Nanobody variants against a Coccomyxa ubiquitin-like domain-containing protein

The target is the ubiquitin-like domain-containing protein from Coccomyxa, possibly one domain of it: MQASEDAGNKWVYVKVKRKKSTFFLHIDLTETILEVKAKLQDLIQKDPKEMKLFREGAELQDSLTLADSKVENGDTLALTFALLDEPNSFEEIDITPHDGVGEE

The starting design is a nanobody, numbered here sequentially from its first residue: QVQLVESGGGLVQAGGSLRLSCAASGAISSLYLMTWFRQAPGKEREFVAAVLLRSGRTTYLPSVKGRFTISRDNAKNTVYLQMSSLKPEDTAVYYCGGATTDVFGEDSDNTYWGQGTQVTVSS

This is the structural model for those sequences.
């Protein structure tokens, strides 16, 4: 085990994935899940109310920080959107890699 | 608007070292961070390291932490990736990237990529 250089700083790299889309966050762990959704909103142009984020299959709560949610450097979060025709329902998690991109 | 050009790739034996360079030009004042990603055949592009251009803070893929060091030379608008203790699994095309914000996508308009430089680590 070795001490991390970021032990006194909560600045981390986090990947957020949904289907074909991959987003990268270089972000402070003291930010809340809602704040993360707001940053994604700026990039994706989608309301945070229409988003869910997951760590290891568990939904992350808007009012908790990334640290409270046990997010660590290098983690991958799943992102799902509300369904267009059923806005109270959400997509199933799908974060499999896209085939063929690296073969071109 | 921003152009990124990588160099320094090549063939090296396991345990060896290489230094990659990425020269940035154009509207570089808009960049918030510069980053290295890599892509092996048949795999998705993988984050390796990033440096925040204002603060100098760095972040690394856990599997390369302690072996790779990202640094910058502001006078030359150049970022380096010093790679040491190289392993065959480090074999990939290494891409320099730049982003204008702390949240960016692989294909988003706030992100710029170089052409890539091949690193091959033989066993």
């Amino acid at each position: 085990m070795q001490a991390s250089e970021d032990a006194g700083n909560k600045w981390v790299y986090v990947k957020v994935k949904r289907k074909k889309s991959t987003f990268f966050l270089h972000i402070d762990l003291t930010e809340t899940i809602l704040e993360v959704k707001a940053k994604l909103q700026d990039l994706i142009q989608k309301d945070p109310k229409e988003m869910k984020l997951f760590r290891e299959g568990a939904e992350l709560q808007d009012s908790l920080t990334l640290a409270d949610s046990k997010v660590e450097n290098g983690d991958t979060l799943a992102l799902t959107f509300a369904l267009l025709d059923e806005p109270n329902s959400f997509e199933e998690i799908d974060i499999t890699p896209h085939d063929g991109v690296g073969e071109e | 608007q921003v152009q990124l050009v990588e160099s320094g790739g090549g063939l090296v034996q396991a345990g060896g070292s290489l230094r990659l360079s990425c020269a940035a030009s154009g509207a570089i004042s808009s960049l918030y961070l510069m980053t290295w990603f890599r892509q092996a055949p048949g795999k998705e592009r993988e984050f390796v390291a990033a440096v925040l251009l204002r603060s100098g803070r760095t972040t690394y893929l856990p599997s390369v932490k302690g072996r790779f060091t990202i640094s910058r030379d502001n006078a030359k608008n150049t970022v380096y990736l010093q790679m040491s203790s190289l392993k065959p699994e480090d074999t990939a095309v290494y891409y320099c990237g730049g982003a204008t914000t702390d949240v960016f996508g692989e294909d988003s308009d706030n992100t710029y990529w170089g052409q890539g430089t091949q690193v091959t680590v033989s066993s």

Every structure and every outcome below is a model's computed view of the interface; nothing has been measured in a lab.

1. The first variant is Ser108→Thr, in CDR3 of the binder. In the starting design, which is the first running best, Ser108 makes only slight contact with the target's Leu43. Where Ser108→Thr is made, this binder's predicted affinity is preserved, so the running best stays as it is. Thr108 now rests against Leu43, and the binder's Asp102 is no longer close to the target's Glu31, which carries the same charge. Threonine adds just one methyl group, so the extra nonpolar contact is probably too small to matter much.

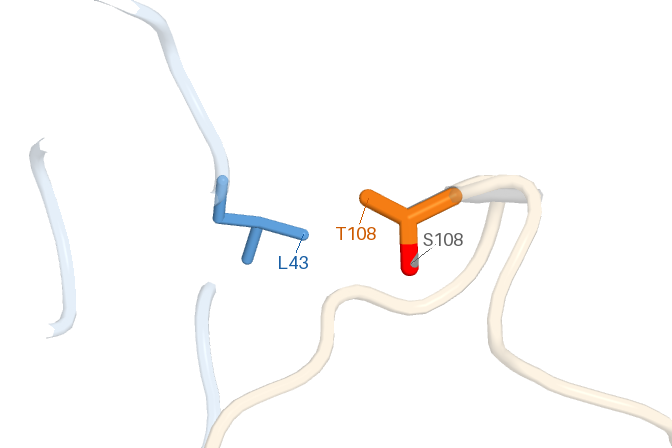
Close-up of Ser108→Thr beside the target's Leu43, with the old side chain in gray, the new one in orange and the target in blue. In every panel, a dashed line is a polar contact in that particular model; a bond that most other predictions lack is treated as absent in the text.

2. The next variant is Leu52→Lys/Gly56→Leu, both in CDR2. Leu52 lies against the target's Trp11, while Gly56 has no steady contact with the target. The Leu52→Lys/Gly56→Leu variant shows better predicted binding and becomes the running best. The contacts hardly explain it: Lys52 still lies against Trp11, and Leu56 still touches nothing steadily. One possibility is that lysine's long chain keeps the nonpolar contact while its positive charge sits well beside an aromatic ring. The two substitutions are not tested apart, so neither can claim the gain.

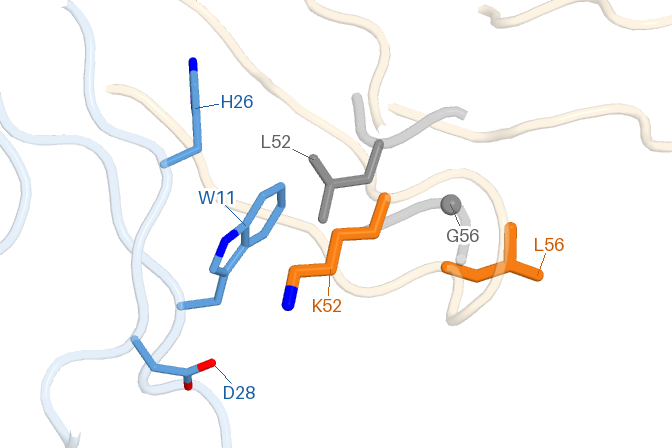
Close-up of Leu52→Lys/Gly56→Leu, with the target's Trp11, His26 and Asp28.

3. This variant combines Lys52→Phe in CDR2 with Thr101→Ser and Gly105→Asp in CDR3. Lys52 covers Trp11, Thr101 has no steady partner, and Gly105 lightly touches the target's Thr22, Phe23 and Leu43. After Lys52→Phe/Thr101→Ser/Gly105→Asp, the binder is predicted to hold on to the target far more loosely than the running best does, and the substitutions are dropped. The model finds no reliable placement for the variant, so new contacts cannot be read. A charged aspartate facing the nonpolar Phe23 and Leu43 is a plausible problem, but the three changes cannot be separated.

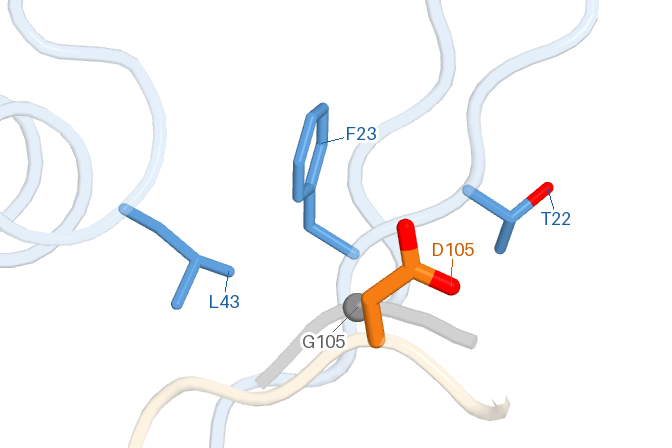
Close-up of Gly105→Asp, with the target's Thr22, Phe23 and Leu43.

4. Here the substitutions are Leu33→Ile in CDR1 and Val103→Asn/Asn110→Ile in CDR3. Leu33 rests against the target's His26, Val103 against Leu25 and Lys39, and Asn110 against nothing steady. Where Leu33→Ile/Val103→Asn/Asn110→Ile is made, this binder's predicted affinity slips by a large margin, and the running best is kept. The docked arrangement is too uncertain to give new contacts. Asparagine is polar where valine offers a nonpolar surface to Leu25, which may contribute, though the blame cannot be divided among the three.

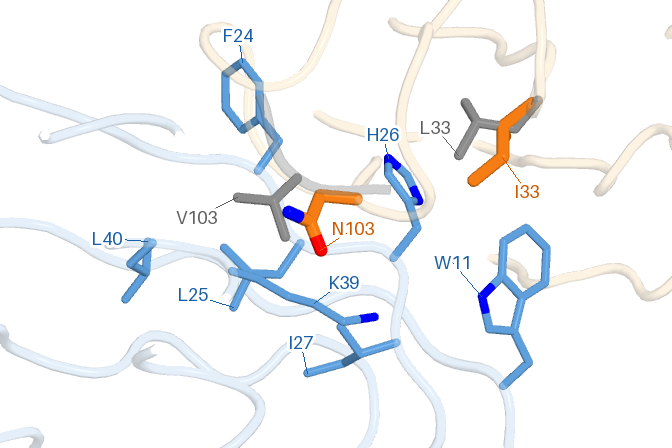
Close-up of Val103→Asn and Leu33→Ile, the variant laid onto the earlier design's pose, with the target's Trp11, Phe24, Leu25, His26, Ile27, Lys39 and Leu40.

5. Leu33→Phe is made alone, at the same CDR1 position, where leucine sits against His26. The Leu33→Phe variant shows poorer predicted binding, and leucine stays. Phe33 keeps the contact with His26 and adds one with Trp11, so the contact list looks richer, not poorer, and does not explain the result. The bulkier ring may simply fit this spot less comfortably than leucine.

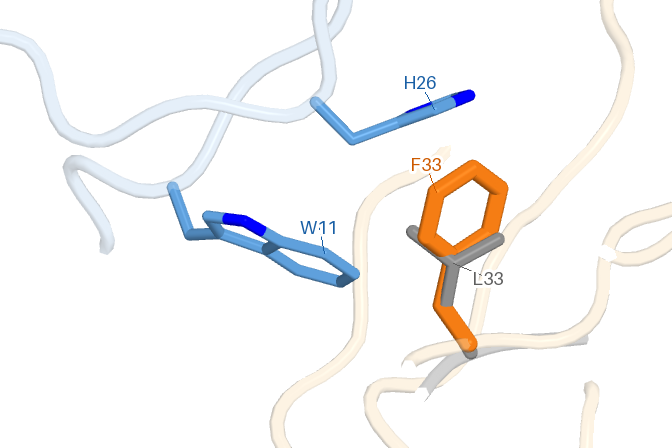
Close-up of Leu33→Phe, with the target's Trp11 and His26.

6. Two CDR3 substitutions come together, Val103→Ala/Ser108→Arg. Val103 rests against Leu25 and Lys39; Ser108 has no steady contact in the running best. After Val103→Ala/Ser108→Arg, the binder is predicted to hold on to the target more loosely than the running best does, so neither change is carried forward. Ala103 only grazes Phe24, Leu25, Lys39 and Leu43, while Arg108 gains contact with Leu43. The likely loss is valine's nonpolar bulk, which the new arginine contact does not seem to repay, but the pair is untested as singles.

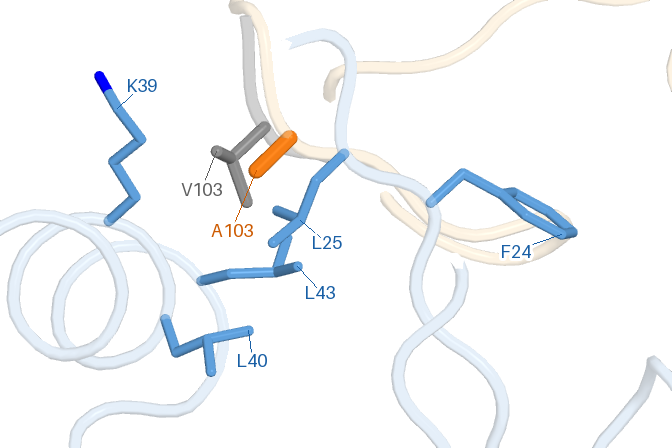
Close-up of Val103→Ala, with the target's Phe24, Leu25, Lys39, Leu40 and Leu43.

7. This variant is Ala50→Trp/Lys52→Tyr, in CDR2. Both original residues lie against Trp11. Where Ala50→Trp/Lys52→Tyr is made, this binder's predicted affinity slips badly, and the running best stands. No trustworthy pose emerges, so the fate of the Trp11 contacts is unknown. Replacing tiny alanine with the largest side chain probably crowds a place already filled by the target's tryptophan, though the loss of Lys52 may matter too.

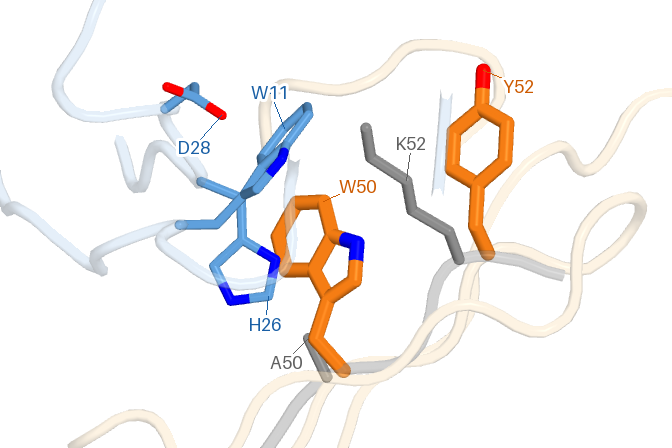
Close-up of Ala50→Trp/Lys52→Tyr, with the target's Trp11, His26 and Asp28.

8. Gly105→Arg is a single substitution in CDR3. Gly105 has no side chain and only lightly touches Thr22, Phe23 and Leu43. The Gly105→Arg variant shows better predicted binding and is the new running best. Arg105 lies against Phe23, a contact that glycine is too small to make in full, and this is the likeliest source of the gain. It comes despite the loss of a salt bridge between the binder's Glu44 and the target's Lys15, and of the contact between the binder's Phe47 and His26. Asp102 also moves out of Glu31's neighborhood.

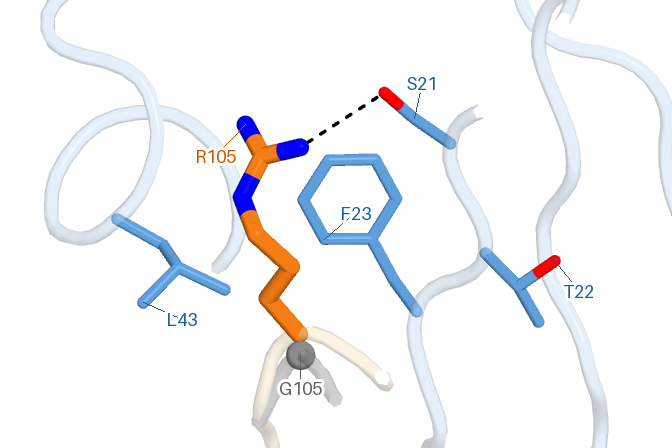
Close-up of Gly105→Arg, with the target's Ser21, Thr22, Phe23 and Leu43.

9. The substitutions are Ala50→Val/Val51→Ser in CDR2 and Phe104→Met in CDR3. Ala50 lies against Trp11 and Val51 only brushes it; Phe104 pairs backbone to backbone with the target's Phe24 and covers Phe24 and His26. After Ala50→Val/Val51→Ser/Phe104→Met, the binder is predicted to hold on to the target far more loosely than the running best does, and all three are dropped. The whole pose shifts. Val50 turns to His26, Ser51 loses touch, and Met104 keeps Phe24 but not His26. Losing the aromatic ring at 104 may hurt, but the three changes remain entangled.

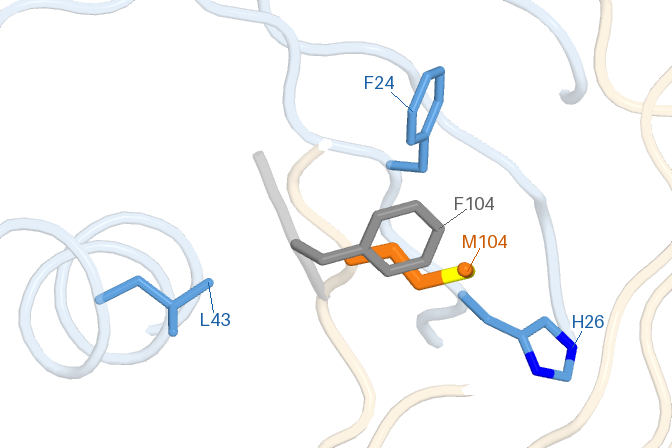
Close-up of Phe104→Met, with the target's Phe24, His26 and Leu43.

10. This variant joins Leu33→Ile in CDR1, Arg57→Ser in CDR2 and Asp102→Gly in CDR3. Leu33 touches His26. Arg57 hydrogen-bonds to Asn9, lies against Trp11 and forms a salt bridge with Asp28. Asp102 pairs with the backbone of His26 and forms a salt bridge with Lys39. Where Leu33→Ile/Arg57→Ser/Asp102→Gly is made, this binder's predicted affinity slips by a wide margin, and the running best remains. The pose is unreliable. Glycine has no charge to offer Lys39, a likely part of the loss, though not one isolated here.

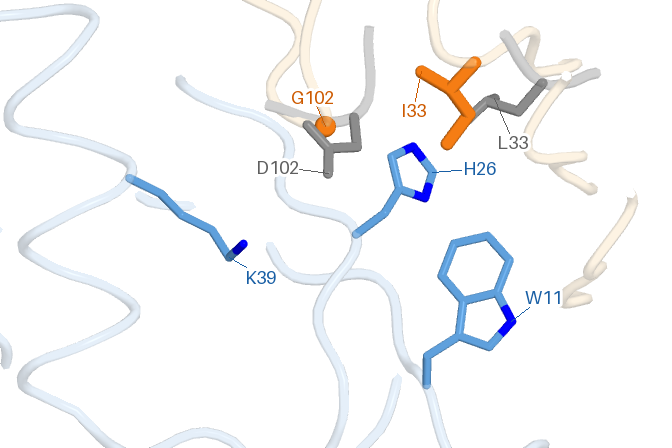
Close-up of Asp102→Gly and Leu33→Ile, with the target's Trp11, His26 and Lys39.

11. Ala50→Leu in CDR2 is combined with Phe104→Leu/Arg105→Lys in CDR3. Ala50 sits against Trp11, Phe104 against Phe24 and His26, and Arg105 against Phe23. The Ala50→Leu/Phe104→Leu/Arg105→Lys variant shows far poorer predicted binding and is set aside. Again the model cannot place it with confidence. Arg105→Lys at least preserves the charge; leucine at 104 gives up an aromatic ring, which is a more obvious suspect, but no single change can be blamed.

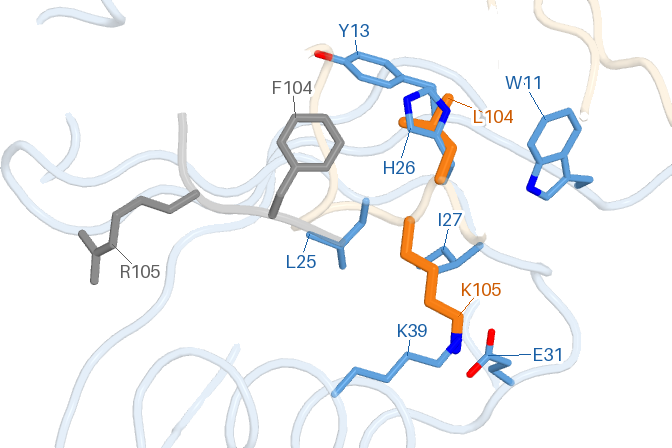
Close-up of Arg105→Lys and Phe104→Leu, the variant laid onto the earlier design's pose, with the target's Trp11, Tyr13, Leu25, His26, Ile27, Glu31 and Lys39.

12. The pair is Thr58→Tyr in CDR2 and Asp102→Glu in CDR3. Thr58 hydrogen-bonds to Asn9 through its backbone; Asp102 pairs with His26's backbone and bridges to Lys39. After Thr58→Tyr/Asp102→Glu, the binder is predicted to hold on to the target more loosely than the running best does, and the pair is not kept. Tyr58 retains the bond to Asn9, and Glu102 retains its backbone pairing and salt bridge. However, Glu102 now lies near Glu31, and the binder's Glu106 loses its backbone pairing with Thr22. Repulsion between like charges may be part of the cost.

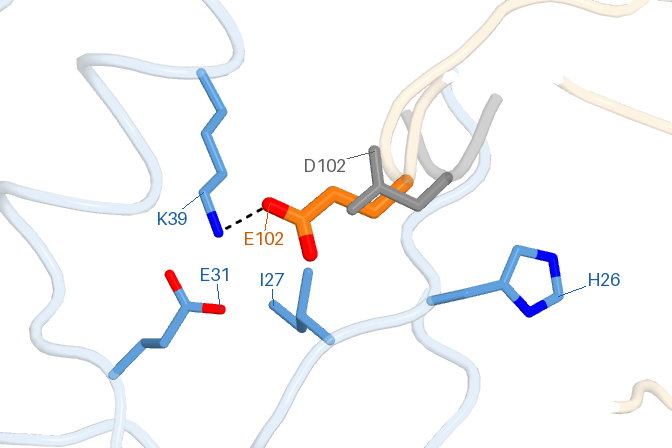
Close-up of Asp102→Glu, with the target's His26, Ile27, Glu31 and Lys39.

13. Ala50→Glu/Arg57→Lys changes two CDR2 residues. Ala50 lies against Trp11, and Arg57 reaches Asn9, Trp11 and Asp28. Where Ala50→Glu/Arg57→Lys is made, this binder's predicted affinity slips heavily, and neither change is retained. No dependable pose is available. Arg57→Lys conserves the charge, so glutamate, a charged group in place of a small nonpolar one beside Trp11, is the likelier trouble, without proof.

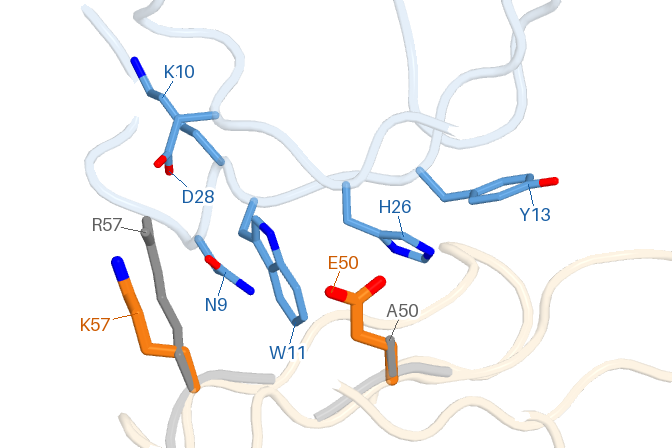
Close-up of Arg57→Lys and Ala50→Glu, the variant laid onto the earlier design's pose, with the target's Asn9, Lys10, Trp11, Tyr13, His26 and Asp28.

14. Glu106→Tyr is made alone in CDR3. Glu106 pairs with the backbone of Thr22, makes a further hydrogen bond to it, and rests against Thr22 and Phe24. The Glu106→Tyr variant shows poorer predicted binding, so glutamate stays. Tyr106 keeps only the contact with Phe24. The missing hydrogen bonds to Thr22 are the probable reason.

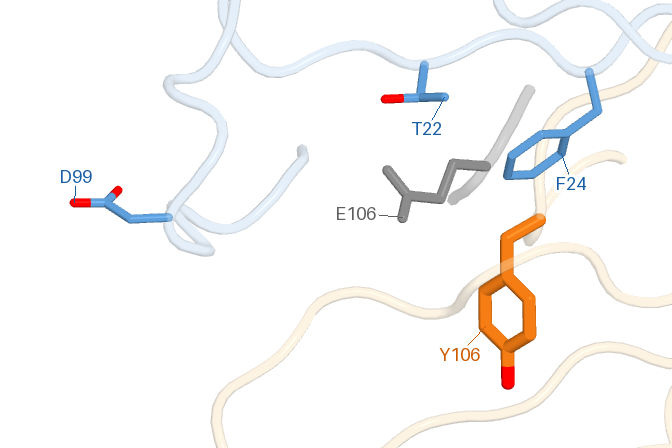
Close-up of Glu106→Tyr, with the target's Thr22, Phe24 and Asp99.

15. Three substitutions, Lys52→Trp in CDR2 and Val103→Met/Phe104→Trp in CDR3, are made together. Lys52 lies against Trp11, Val103 against Leu25 and Lys39, and Phe104 against Phe24 and His26. After Lys52→Trp/Val103→Met/Phe104→Trp, the binder is predicted to hold on to the target far more loosely than the running best does, which therefore stands. No clear pose results. All three side chains grow or broaden, so crowding is a reasonable guess.

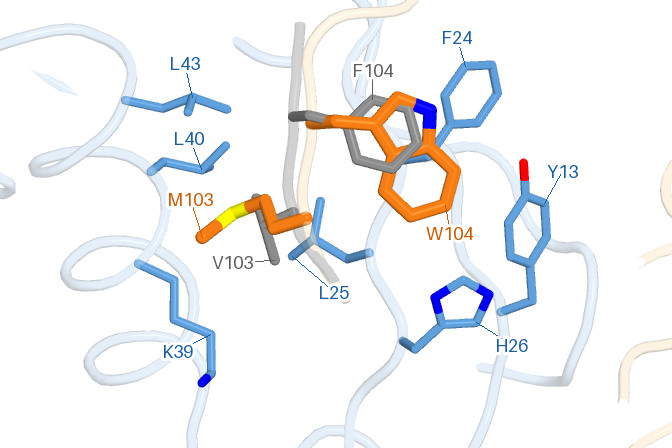
Close-up of Val103→Met and Phe104→Trp, with the target's Tyr13, Phe24, Leu25, His26, Lys39, Leu40 and Leu43.

16. Thr58→Tyr now appears by itself. Thr58's link to the target is a backbone hydrogen bond to Asn9. Where Thr58→Tyr is made, this binder's predicted affinity slips, and threonine is kept. Tyr58 still makes that bond, but its larger side chain brings no new contact. Elsewhere Asp102 loses its contact with His26 and Glu106 its contact with Thr22, while Phe47 gains His26. Why a change at 58 should have these effects is not clear from the contacts.

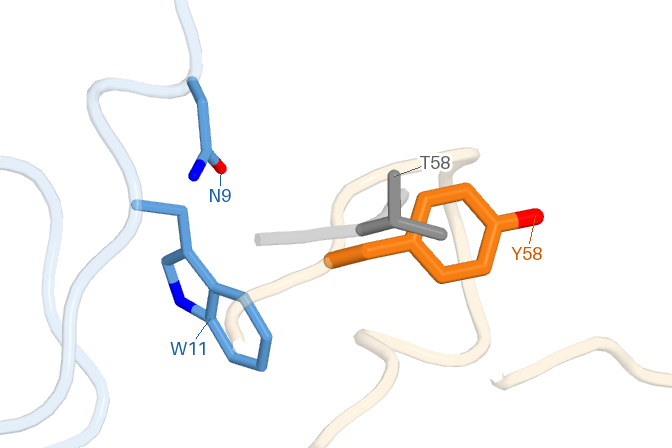
Close-up of Thr58→Tyr, with the target's Asn9 and Trp11.

17. Arg57→Ser/Thr58→Tyr in CDR2 is combined with Asp102→Glu in CDR3. Arg57 contacts Asn9, Trp11 and Asp28, Thr58 bonds to Asn9 through its backbone, and Asp102 bridges to Lys39. The Arg57→Ser/Thr58→Tyr/Asp102→Glu variant shows better predicted binding and becomes the running best. Ser57 hydrogen-bonds to Trp11, Tyr58 only skims Trp11, and Glu102 keeps its partners. Lys52 now forms the salt bridge with Asp28, and Thr59 and Tyr60 bond to Asn9. Removing Arg57 probably frees Asp28 for Lys52. The other two substitutions without Arg57→Ser come out worse in variant 12, so serine matters in this setting; alone, it is untested.

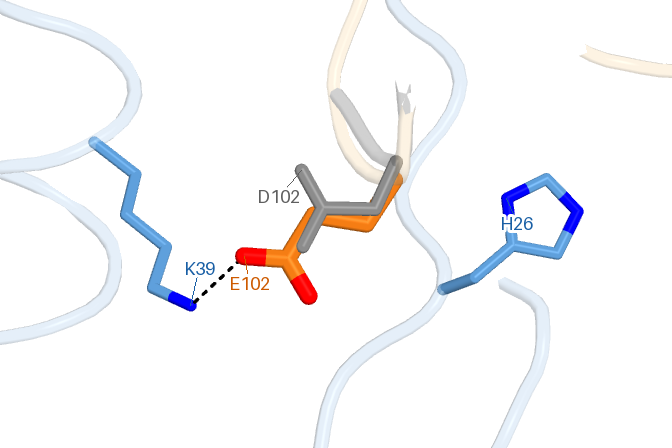
Close-up of Asp102→Glu, with the target's His26 and Lys39.

The overall best is this last variant, predicted to bind far better than the starting design, with a moderately confident interface. It carries Leu52→Lys, Gly56→Leu, Arg57→Ser, Thr58→Tyr, Asp102→Glu and Gly105→Arg: QVQLVESGGGLVQAGGSLRLSCAASGAISSLYLMTWFRQAPGKEREFVAAVKLRSLSYTYLPSVKGRFTISRDNAKNTVYLQMSSLKPEDTAVYYCGGATTEVFREDSDNTYWGQGTQVTVSS

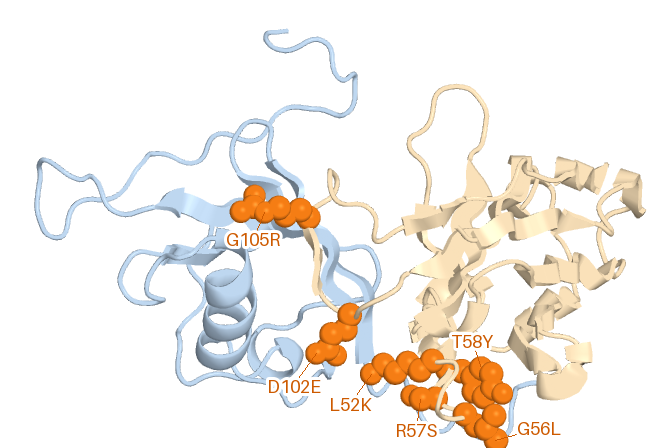
The whole final complex, with the target in pale blue, the binder in pale orange and the side chains that differ from the start as orange spheres.

What this target wants from a binder

The predictions favor a CDR3 that pairs with the target's strand at Thr22, Phe24 and His26 while covering its nonpolar and aromatic side chains. Phe104 and Val103 look best left alone: every replacement scores lower, though always in company. Position 102 wants an acid for Lys39, and both aspartate and glutamate can serve. Position 105 favors arginine over glycine against Phe23, and Glu106 is worth keeping for Thr22.

Around Trp11, the predictions favor a small residue at 50, since larger or charged ones appear only in much weaker variants, and lysine at 52, where aromatic replacements fare badly in combination. Lys52 can also answer Asp28 once serine replaces Arg57. Leu33 seems preferable to phenylalanine, and probably to isoleucine. Tyrosine at 58 depends on its neighbors: it is unfavorable beside Arg57 but accepted with Ser57 and Glu102.

The things to avoid are added bulk near Trp11, polar or shrunken side chains at 103, and an acid facing Phe23 and Leu43, the last suspected from a single combined variant.